A nanobody against a bacterial universal stress protein

Start with a phenylalanine, its ring set on a helix about a turn away from an arginine and a methionine. It belongs to our target, a universal stress protein from Bacteroidota, and it lies in the site that our nanobody covers. Every structure and outcome here is a computed prediction, judged at the binding interface, and none has been measured.

The target sequence: MKKVLIALDFDPSAQKIAETGFSFAQRMKAEVTLFHVLANPQHYKLTEHVTIMGFAGRLNTNEELSEKALEPQKISQLFLDKSKHYLGDNHIQTLIGDGDCSEAILKAANKIGAEVIVMGSHSRKWFENTTMGSVTEKVLQNTTIPVLIVPTKKQSKS

The starting nanobody: QVQLQESGGGLVQAGGSLRLSCAASGRTVSDYNVGWFRQAPGKEREFVATVITLLDLPVYADFVKGRFTLSRDNAKNMVYLQMNSLKPEDTAVYYCGALRLNVIALDAEYVAYWGQGTQVTVSS

Co-folded model of the target and the binder:
Amino acid sequence: MKKVLIALDFDPSAQKIAETGFSFAQRMKAEVTLFHVLANPQHYKLTEHVTIMGFAGRLNTNEELSEKALEPQKISQLFLDKSKHYLGDNHIQTLIGDGDCSEAILKAANKIGAEVIVMGSHSRKWFENTTMGSVTEKVLQNTTIPVLIVPTKKQSKS
Amino acid sequence: QVQLQESGGGLVQAGGSLRLSCAASGRTVSDYNVGWFRQAPGKEREFVATVITLLDLPVYADFVKGRFTLSRDNAKNMVYLQMNSLKPEDTAVYYCGALRLNVIALDAEYVAYWGQGTQVTVSS
Repeated sequence: MKKVLIALDFDPSAQKIAETGFSFAQRMKAEVTLFHVLANPQHYKLTEHVTIMGFAGRLNTNEELSEKALEPQKISQLFLDKSKHYLGDNHIQTLIGDGDCSEAILKAANKIGAEVIVMGSHSRKWFENTTMGSVTEKVLQNTTIPVLIVPTKKQSKS
Repeated sequence: QVQLQESGGGLVQAGGSLRLSCAASGRTVSDYNVGWFRQAPGKEREFVATVITLLDLPVYADFVKGRFTLSRDNAKNMVYLQMNSLKPEDTAVYYCGALRLNVIALDAEYVAYWGQGTQVTVSS
């Protein structure tokens, strides 16, 4: 079975990355794993009001539930479960990693035997003389696994 | 350094066909994911088709599905785009682009080397 790893951040760009990556994986007849690298708790708090693929980050009705709902592991798993539900395929797998984002992505890709990694774009044009900066650029520099790069900038309004 | 040269563009009536060619020199096409992008006047360069060389798997933009076919001839160091059922909105300059083997980009930003382009004009 061909396998595709789709790396998702907990932010609005995740929907486009997931939809594009899932559509691509279906054309390959590949099994999908949605993968998220844990961020610090402040990131989830700052994005708790954002709806991503049917996941509204706020899960609480009082301060005590809010603190428990901000636990990175729990929020991340709920995010991935809702993303899986949004995509509508029960065979989708979910996986959470931690530590350095690029290292975690590569470790997960190797663990599942991914033939393609799907990621969003986060950087300027690349050149021979490049400015290093994005998780995506670090992944590209450290793997031979093909990486499908999904544009994550907003489209220009006319 | 790979050098790319497109050919096969021209004027064709709607419903017609063209075959674009991309000749590579300096390096082999199998060292890259070689694909096609296009740019209409006043628009950004957009993805049309590419190959995932390591998987021998073509990828097409949604607007192209069913009308265009990508192929390669490694012995001749060529990549082709067969374009059928052409529409006036397909009018653009078509560029051959080479990406590193581990890059499958739907975004022109990630193309490492460009050809000079070939004009395709589809009249109504």

Residues are numbered straight along each chain, without an antibody numbering scheme. That phenylalanine is the target's Phe24, and its neighbours are Arg27 and Met28. The nanobody's CDR2 lies over this helix and the target's Pro146, while its framework Asp62 forms a salt bridge with Arg27. CDR3 runs along a target strand, pairing backbone to backbone with Val147 and Ile149. Each design is compared with the baseline, meaning the best one so far.

We begin with Y113V in CDR3, and the prediction is essentially unchanged. Neither tyrosine nor valine keeps a steady contact with the target, so the interface probably has little stake in this side chain. Tyr113 stays.

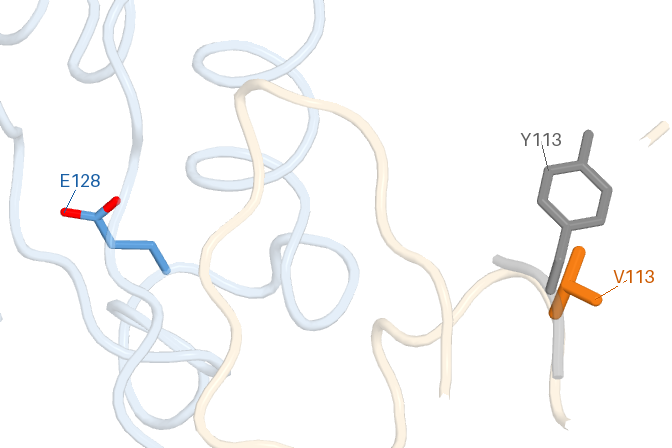
The Y113V swap near the target's Glu128, with the old side chain in gray, the new one in orange and target residues in blue. These views use one predicted model apiece and draw its polar contacts as dashes; a bond that most other predictions lack is treated as absent in the text.

Pairing L57P in CDR2 with Y110F in CDR3 brings a large predicted loss. In the baseline, Leu57 rests on the target's Phe24 and Met28, and Tyr110 on its Ser121, Leu140 and Ile149. The variant cannot be placed reliably, so there are no new contacts to read. Proline restricts the backbone and phenylalanine lacks tyrosine's hydroxyl, but this design cannot separate those effects. Both swaps are dropped.

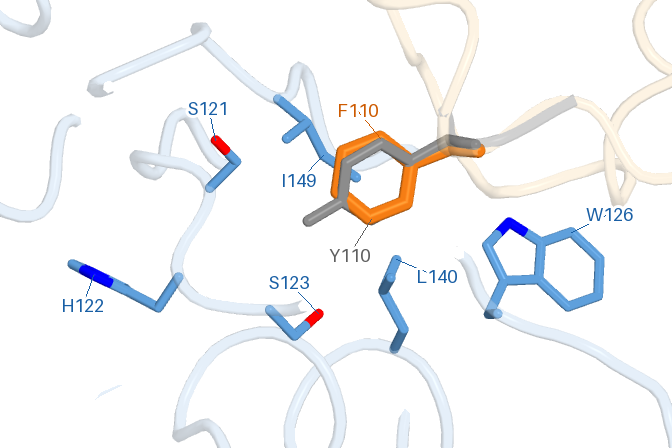
Y110F, with the variant laid onto the earlier pose, among the target's Ser121, His122, Ser123, Trp126, Leu140 and Ile149.

L57F on its own gives a predicted gain. Like the leucine, the ring touches the target's Phe24 and Met28, and it also reaches Arg27. A broad, flat side chain plausibly covers more of this helix, where even arginine offers a nonpolar stem to lean on. Phe57 enters the baseline.

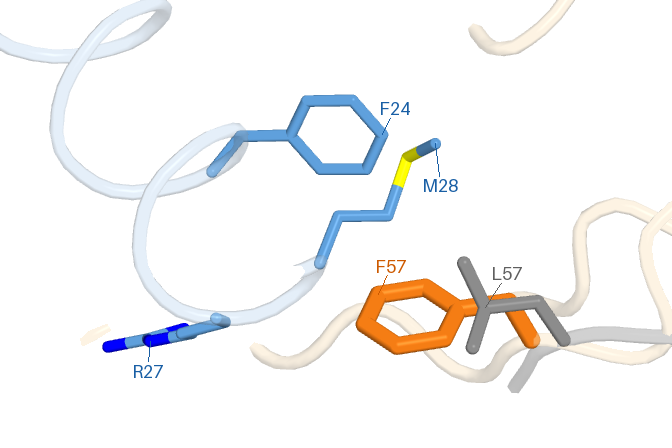
L57F beside the target's Phe24, Arg27 and Met28.

With F57V at the same position, we get a predicted loss. Valine only grazes the target's Met28 and gives up Phe24 and Arg27. It is hydrophobic but apparently too short to span the gap, so we keep Phe57.

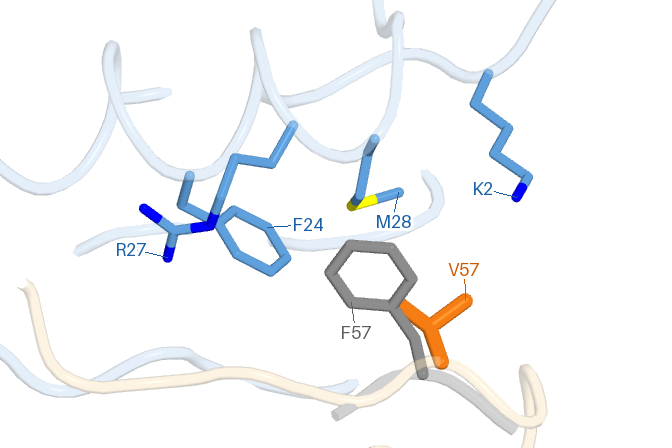
F57V with the target's Lys2, Phe24, Arg27 and Met28.

The next design combines L54F and F57A in CDR2, for a large predicted loss. Phe54 keeps the leucine's contact with the target's Pro146 and adds Val116, while Ala57 has no lasting contact at all. New contacts appear elsewhere, but the binder's Ile52 leaves Pro146 and the Asp62 salt bridge to Arg27 disappears. Losing the ring at 57 is a reasonable suspect after the valine result, though Phe54 may contribute. Neither swap is kept.

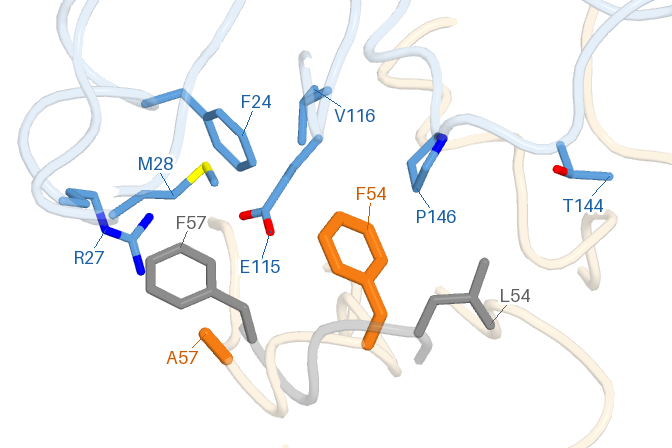
L54F and F57A with the target's Phe24, Arg27, Met28, Glu115, Val116, Thr144 and Pro146.

Over in CDR3, L106F yields a predicted gain. Leu106 touches the target's Leu148 and Pro151 and makes a backbone hydrogen bond with Ile149. Phe106 retains only Leu148, and the binder's Phe57 slips off Phe24, so the local contacts do not explain the result. Farther away, the binder's Tyr60 backbone bonds to Arg27, its Arg100 forms a salt bridge with Glu137, and its Tyr110 bonds to the Thr131 backbone. Perhaps the ring seats the whole nanobody a little differently. Phe106 is carried forward.

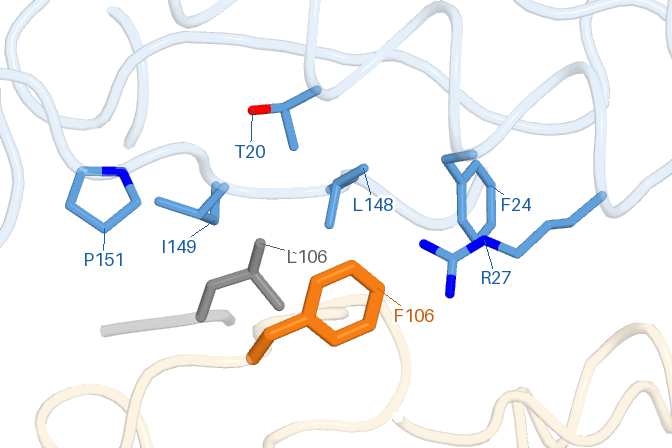
L106F among the target's Thr20, Phe24, Arg27, Leu148, Ile149 and Pro151.

F57Y comes out about level with this baseline. Tyrosine preserves the contact with the target's Met28 and adds a hydrogen bond to the Arg27 backbone, while the binder's Arg100 loses its salt bridge. Either ring seems to serve, and the added bond brings no net benefit. Phe57 remains.

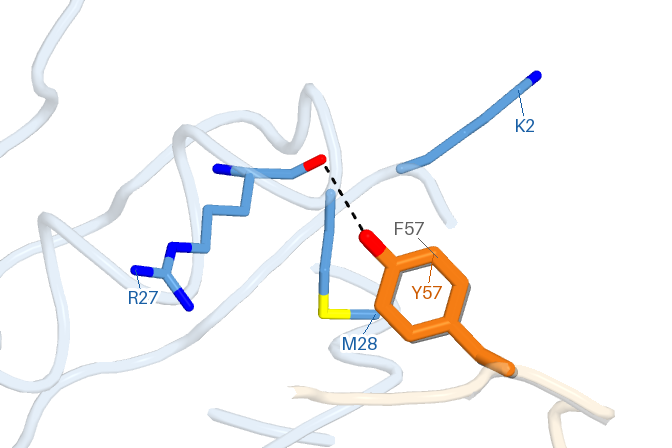
F57Y next to the target's Lys2, Arg27 and Met28.

Nearby in CDR2, L55Y produces a large predicted loss. Leu55 lies against the target's Glu115, whereas tyrosine, for all its size, only brushes Glu115 and Val116. The binder's Phe57 regains Phe24, but Ile52 leaves Pro146, and both the Arg100 salt bridge and the Tyr110 bond to Thr131 go. The ring may fit poorly enough to shift the binder. We keep Leu55.

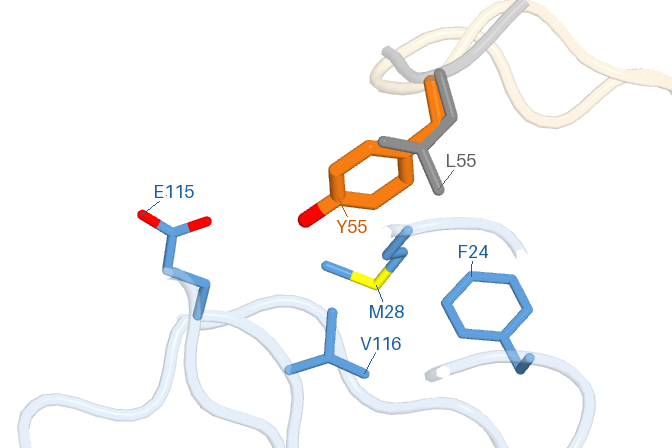
L55Y, with the old binder laid onto the new pose, near the target's Phe24, Met28, Glu115 and Val116.

Trimming CDR3 with I104V makes little predicted difference. Valine loses isoleucine's reach to the target's Val116 and Pro146, but it still touches Val147 and Leu148 and keeps the backbone bonds to Val147 and Ile149. Both side chains branch close to the backbone and suit an extended strand, which suggests that the pairing matters more than the extra carbon. Ile104 stays.

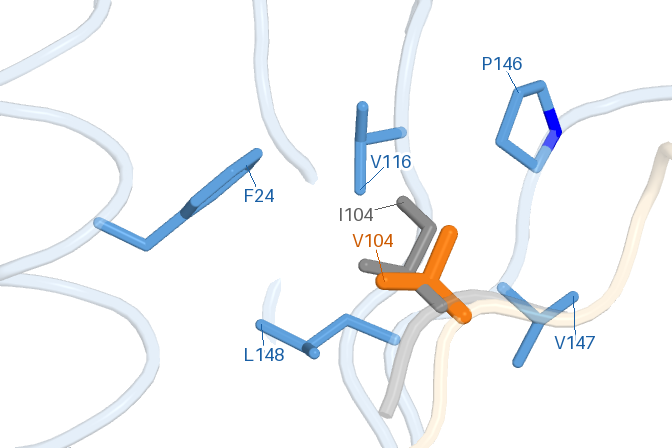
I104V with the target's Phe24, Val116, Pro146, Val147 and Leu148.

A predicted loss follows when L54I is combined with F106L. Ile54 touches the target's Pro146 just as leucine does. Leu106 recovers Pro151 and the backbone bond to Ile149, but the binder's Arg100 loses Glu137, and its Tyr110 trades Thr131 and Met132 for Leu140. This looks like the earlier gain at 106 being undone, although a cost from Ile54 cannot be excluded. The baseline holds.

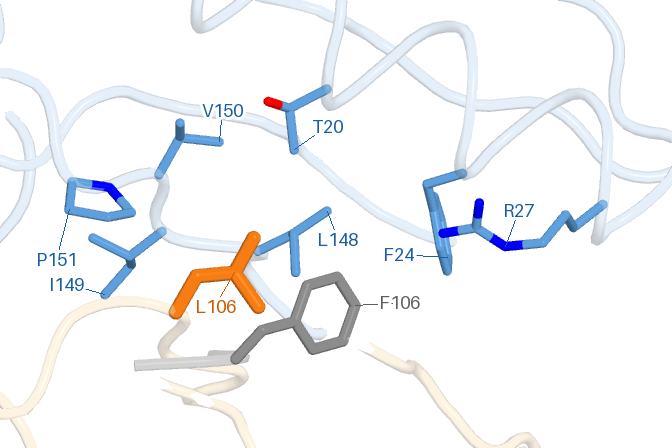
F106L among the target's Thr20, Phe24, Arg27, Leu148, Ile149, Val150 and Pro151.

For L55S, the outcome is a large predicted loss. Small, polar serine gives up the leucine's contact with the target's Glu115 and finds no steady replacement. That single contact hardly accounts for so large an effect. Since tyrosine also fares badly, leucine's size and shape may help support CDR2 itself, and it stays.

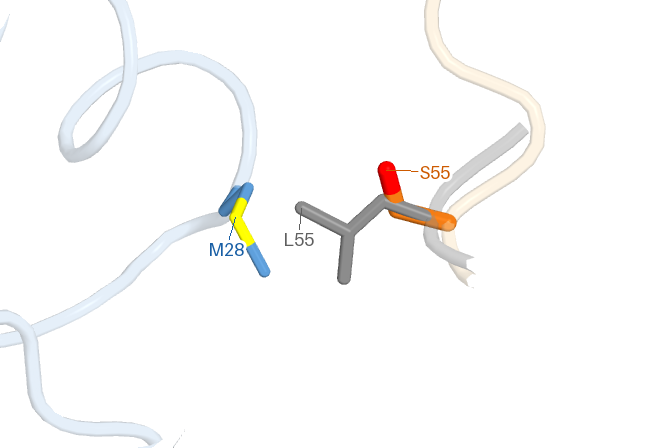
L55S, with the old binder laid onto the new pose, near the target's Met28.

In CDR3, A105N leads to a large predicted loss. Alanine only skims the target's Leu148 and Ile149, and asparagine adds a hydrogen bond to the Ile149 backbone. Meanwhile the binder's Tyr60, Asp107 and Tyr110 lose their links to Arg27, Pro151 and Thr131, respectively. There may be too little room beside the strand for a larger side chain, even one that makes a bond. Ala105 is retained.

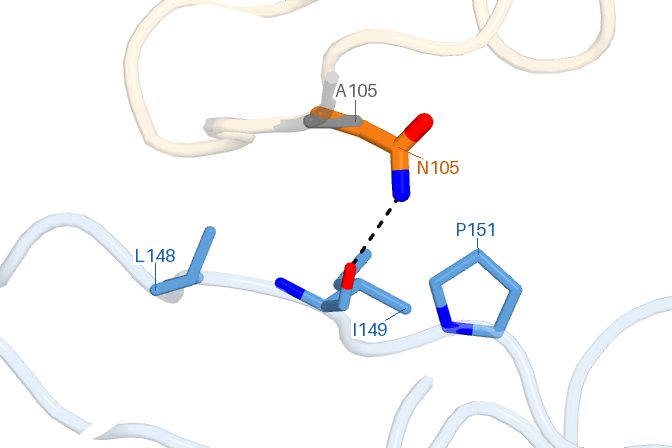
A105N alongside the target's Leu148, Ile149 and Pro151.

One position along, F106V registers a predicted loss. Valine touches the target's Pro151 instead of Leu148. The binder's Phe57 regains Phe24, but the Tyr60 bond, the Arg100 salt bridge and the Asp107 contact with Pro151 all vanish. Like leucine, valine seems unable to seat the binder as the ring does, so Phe106 stays.

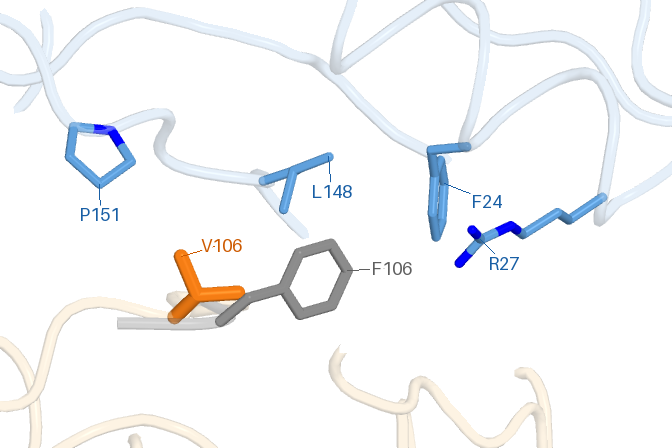
F106V with the target's Phe24, Arg27, Leu148 and Pro151.

Two CDR3 swaps together, N102R and Y110F, deliver a predicted gain. Asn102 hydrogen-bonds to the backbone of the target's Leu140 and Thr143. Arg102 bonds to the backbone of Thr143 and Thr144, lies along both residues and preserves the pairing with Val147. Its long side chain and many hydrogen bond donors plausibly suit that loop. Phe110 gives up tyrosine's hydrogen bonds to Ser121 and Thr131, yet still rests against them, Met132 and Ile149, and adds Pro151.

We cannot credit either swap alone, but Phe110 is tolerated here, which points toward the proline in the earlier L57P design. Both swaps join the baseline.

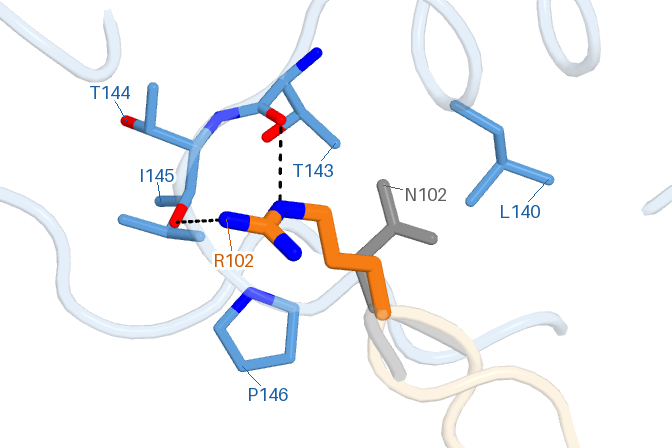
N102R beside the target's Leu140, Thr143, Thr144, Ile145 and Pro146.

Putting A105I together with F106L results in a large predicted loss. Ile105 presses against the target's Ile149, which alanine merely skims. Leu106 keeps Leu148 but lacks the contact that Phe106 makes with Phe24 in this baseline. The binder's Leu55, Val103 and Phe110 also let go of Pro146, Leu140 and Met132, respectively. Crowding at 105 and the missing ring at 106 would both fit earlier results, but we cannot divide the cost between them. Neither swap is kept.

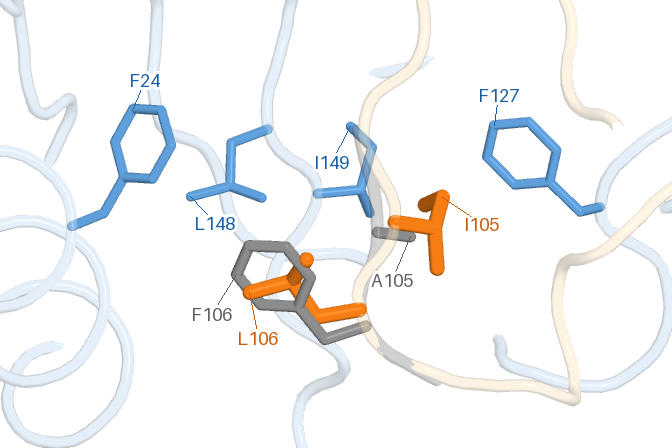
A105I and F106L with the target's Phe24, Phe127, Leu148 and Ile149.

The best design overall therefore carries L57F, N102R, L106F and Y110F. It shows a large predicted gain over the start, with a confidently modelled interface.

Its sequence: QVQLQESGGGLVQAGGSLRLSCAASGRTVSDYNVGWFRQAPGKEREFVATVITLLDFPVYADFVKGRFTLSRDNAKNMVYLQMNSLKPEDTAVYYCGALRLRVIAFDAEFVAYWGQGTQVTVSS

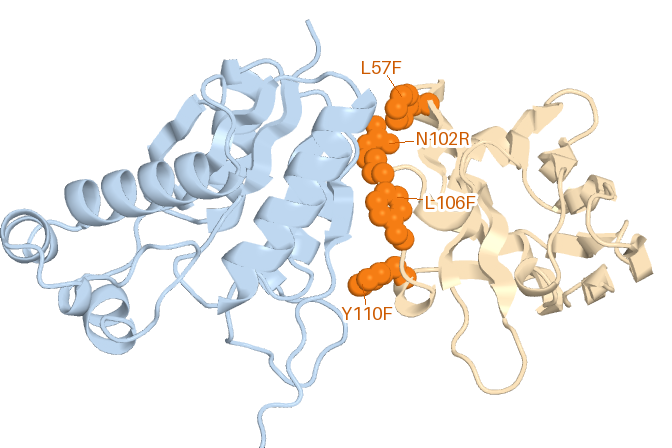
The final complex, with the target in pale blue, the binder in pale orange and side chains that differ from the start as orange spheres.

So what does this target want? The predictions favor a CDR3 that pairs with its strand at Val147 and Ile149 through the backbone of binder positions 102 and 104, with isoleucine or valine at 104 and a small alanine at 105. They favor phenylalanine at 106, against the target's Phe24 and Leu148, and an aromatic ring at 57, over its Arg27 and Met28. Leucine is preferred at 55, while the Leu54 contact with Pro146 and the Asp62 salt bridge to Arg27 persist from the start. Arg102, along the target's Thr143 and Thr144, and Phe110, beside its Met132 and Ile149, are favored as a pair.

The predictions argue against short side chains or, probably, proline at 57, leucine or valine at 106, tyrosine or serine at 55, and added bulk at 105. In these models, a side chain's fit appears to count for more than an extra hydrogen bond.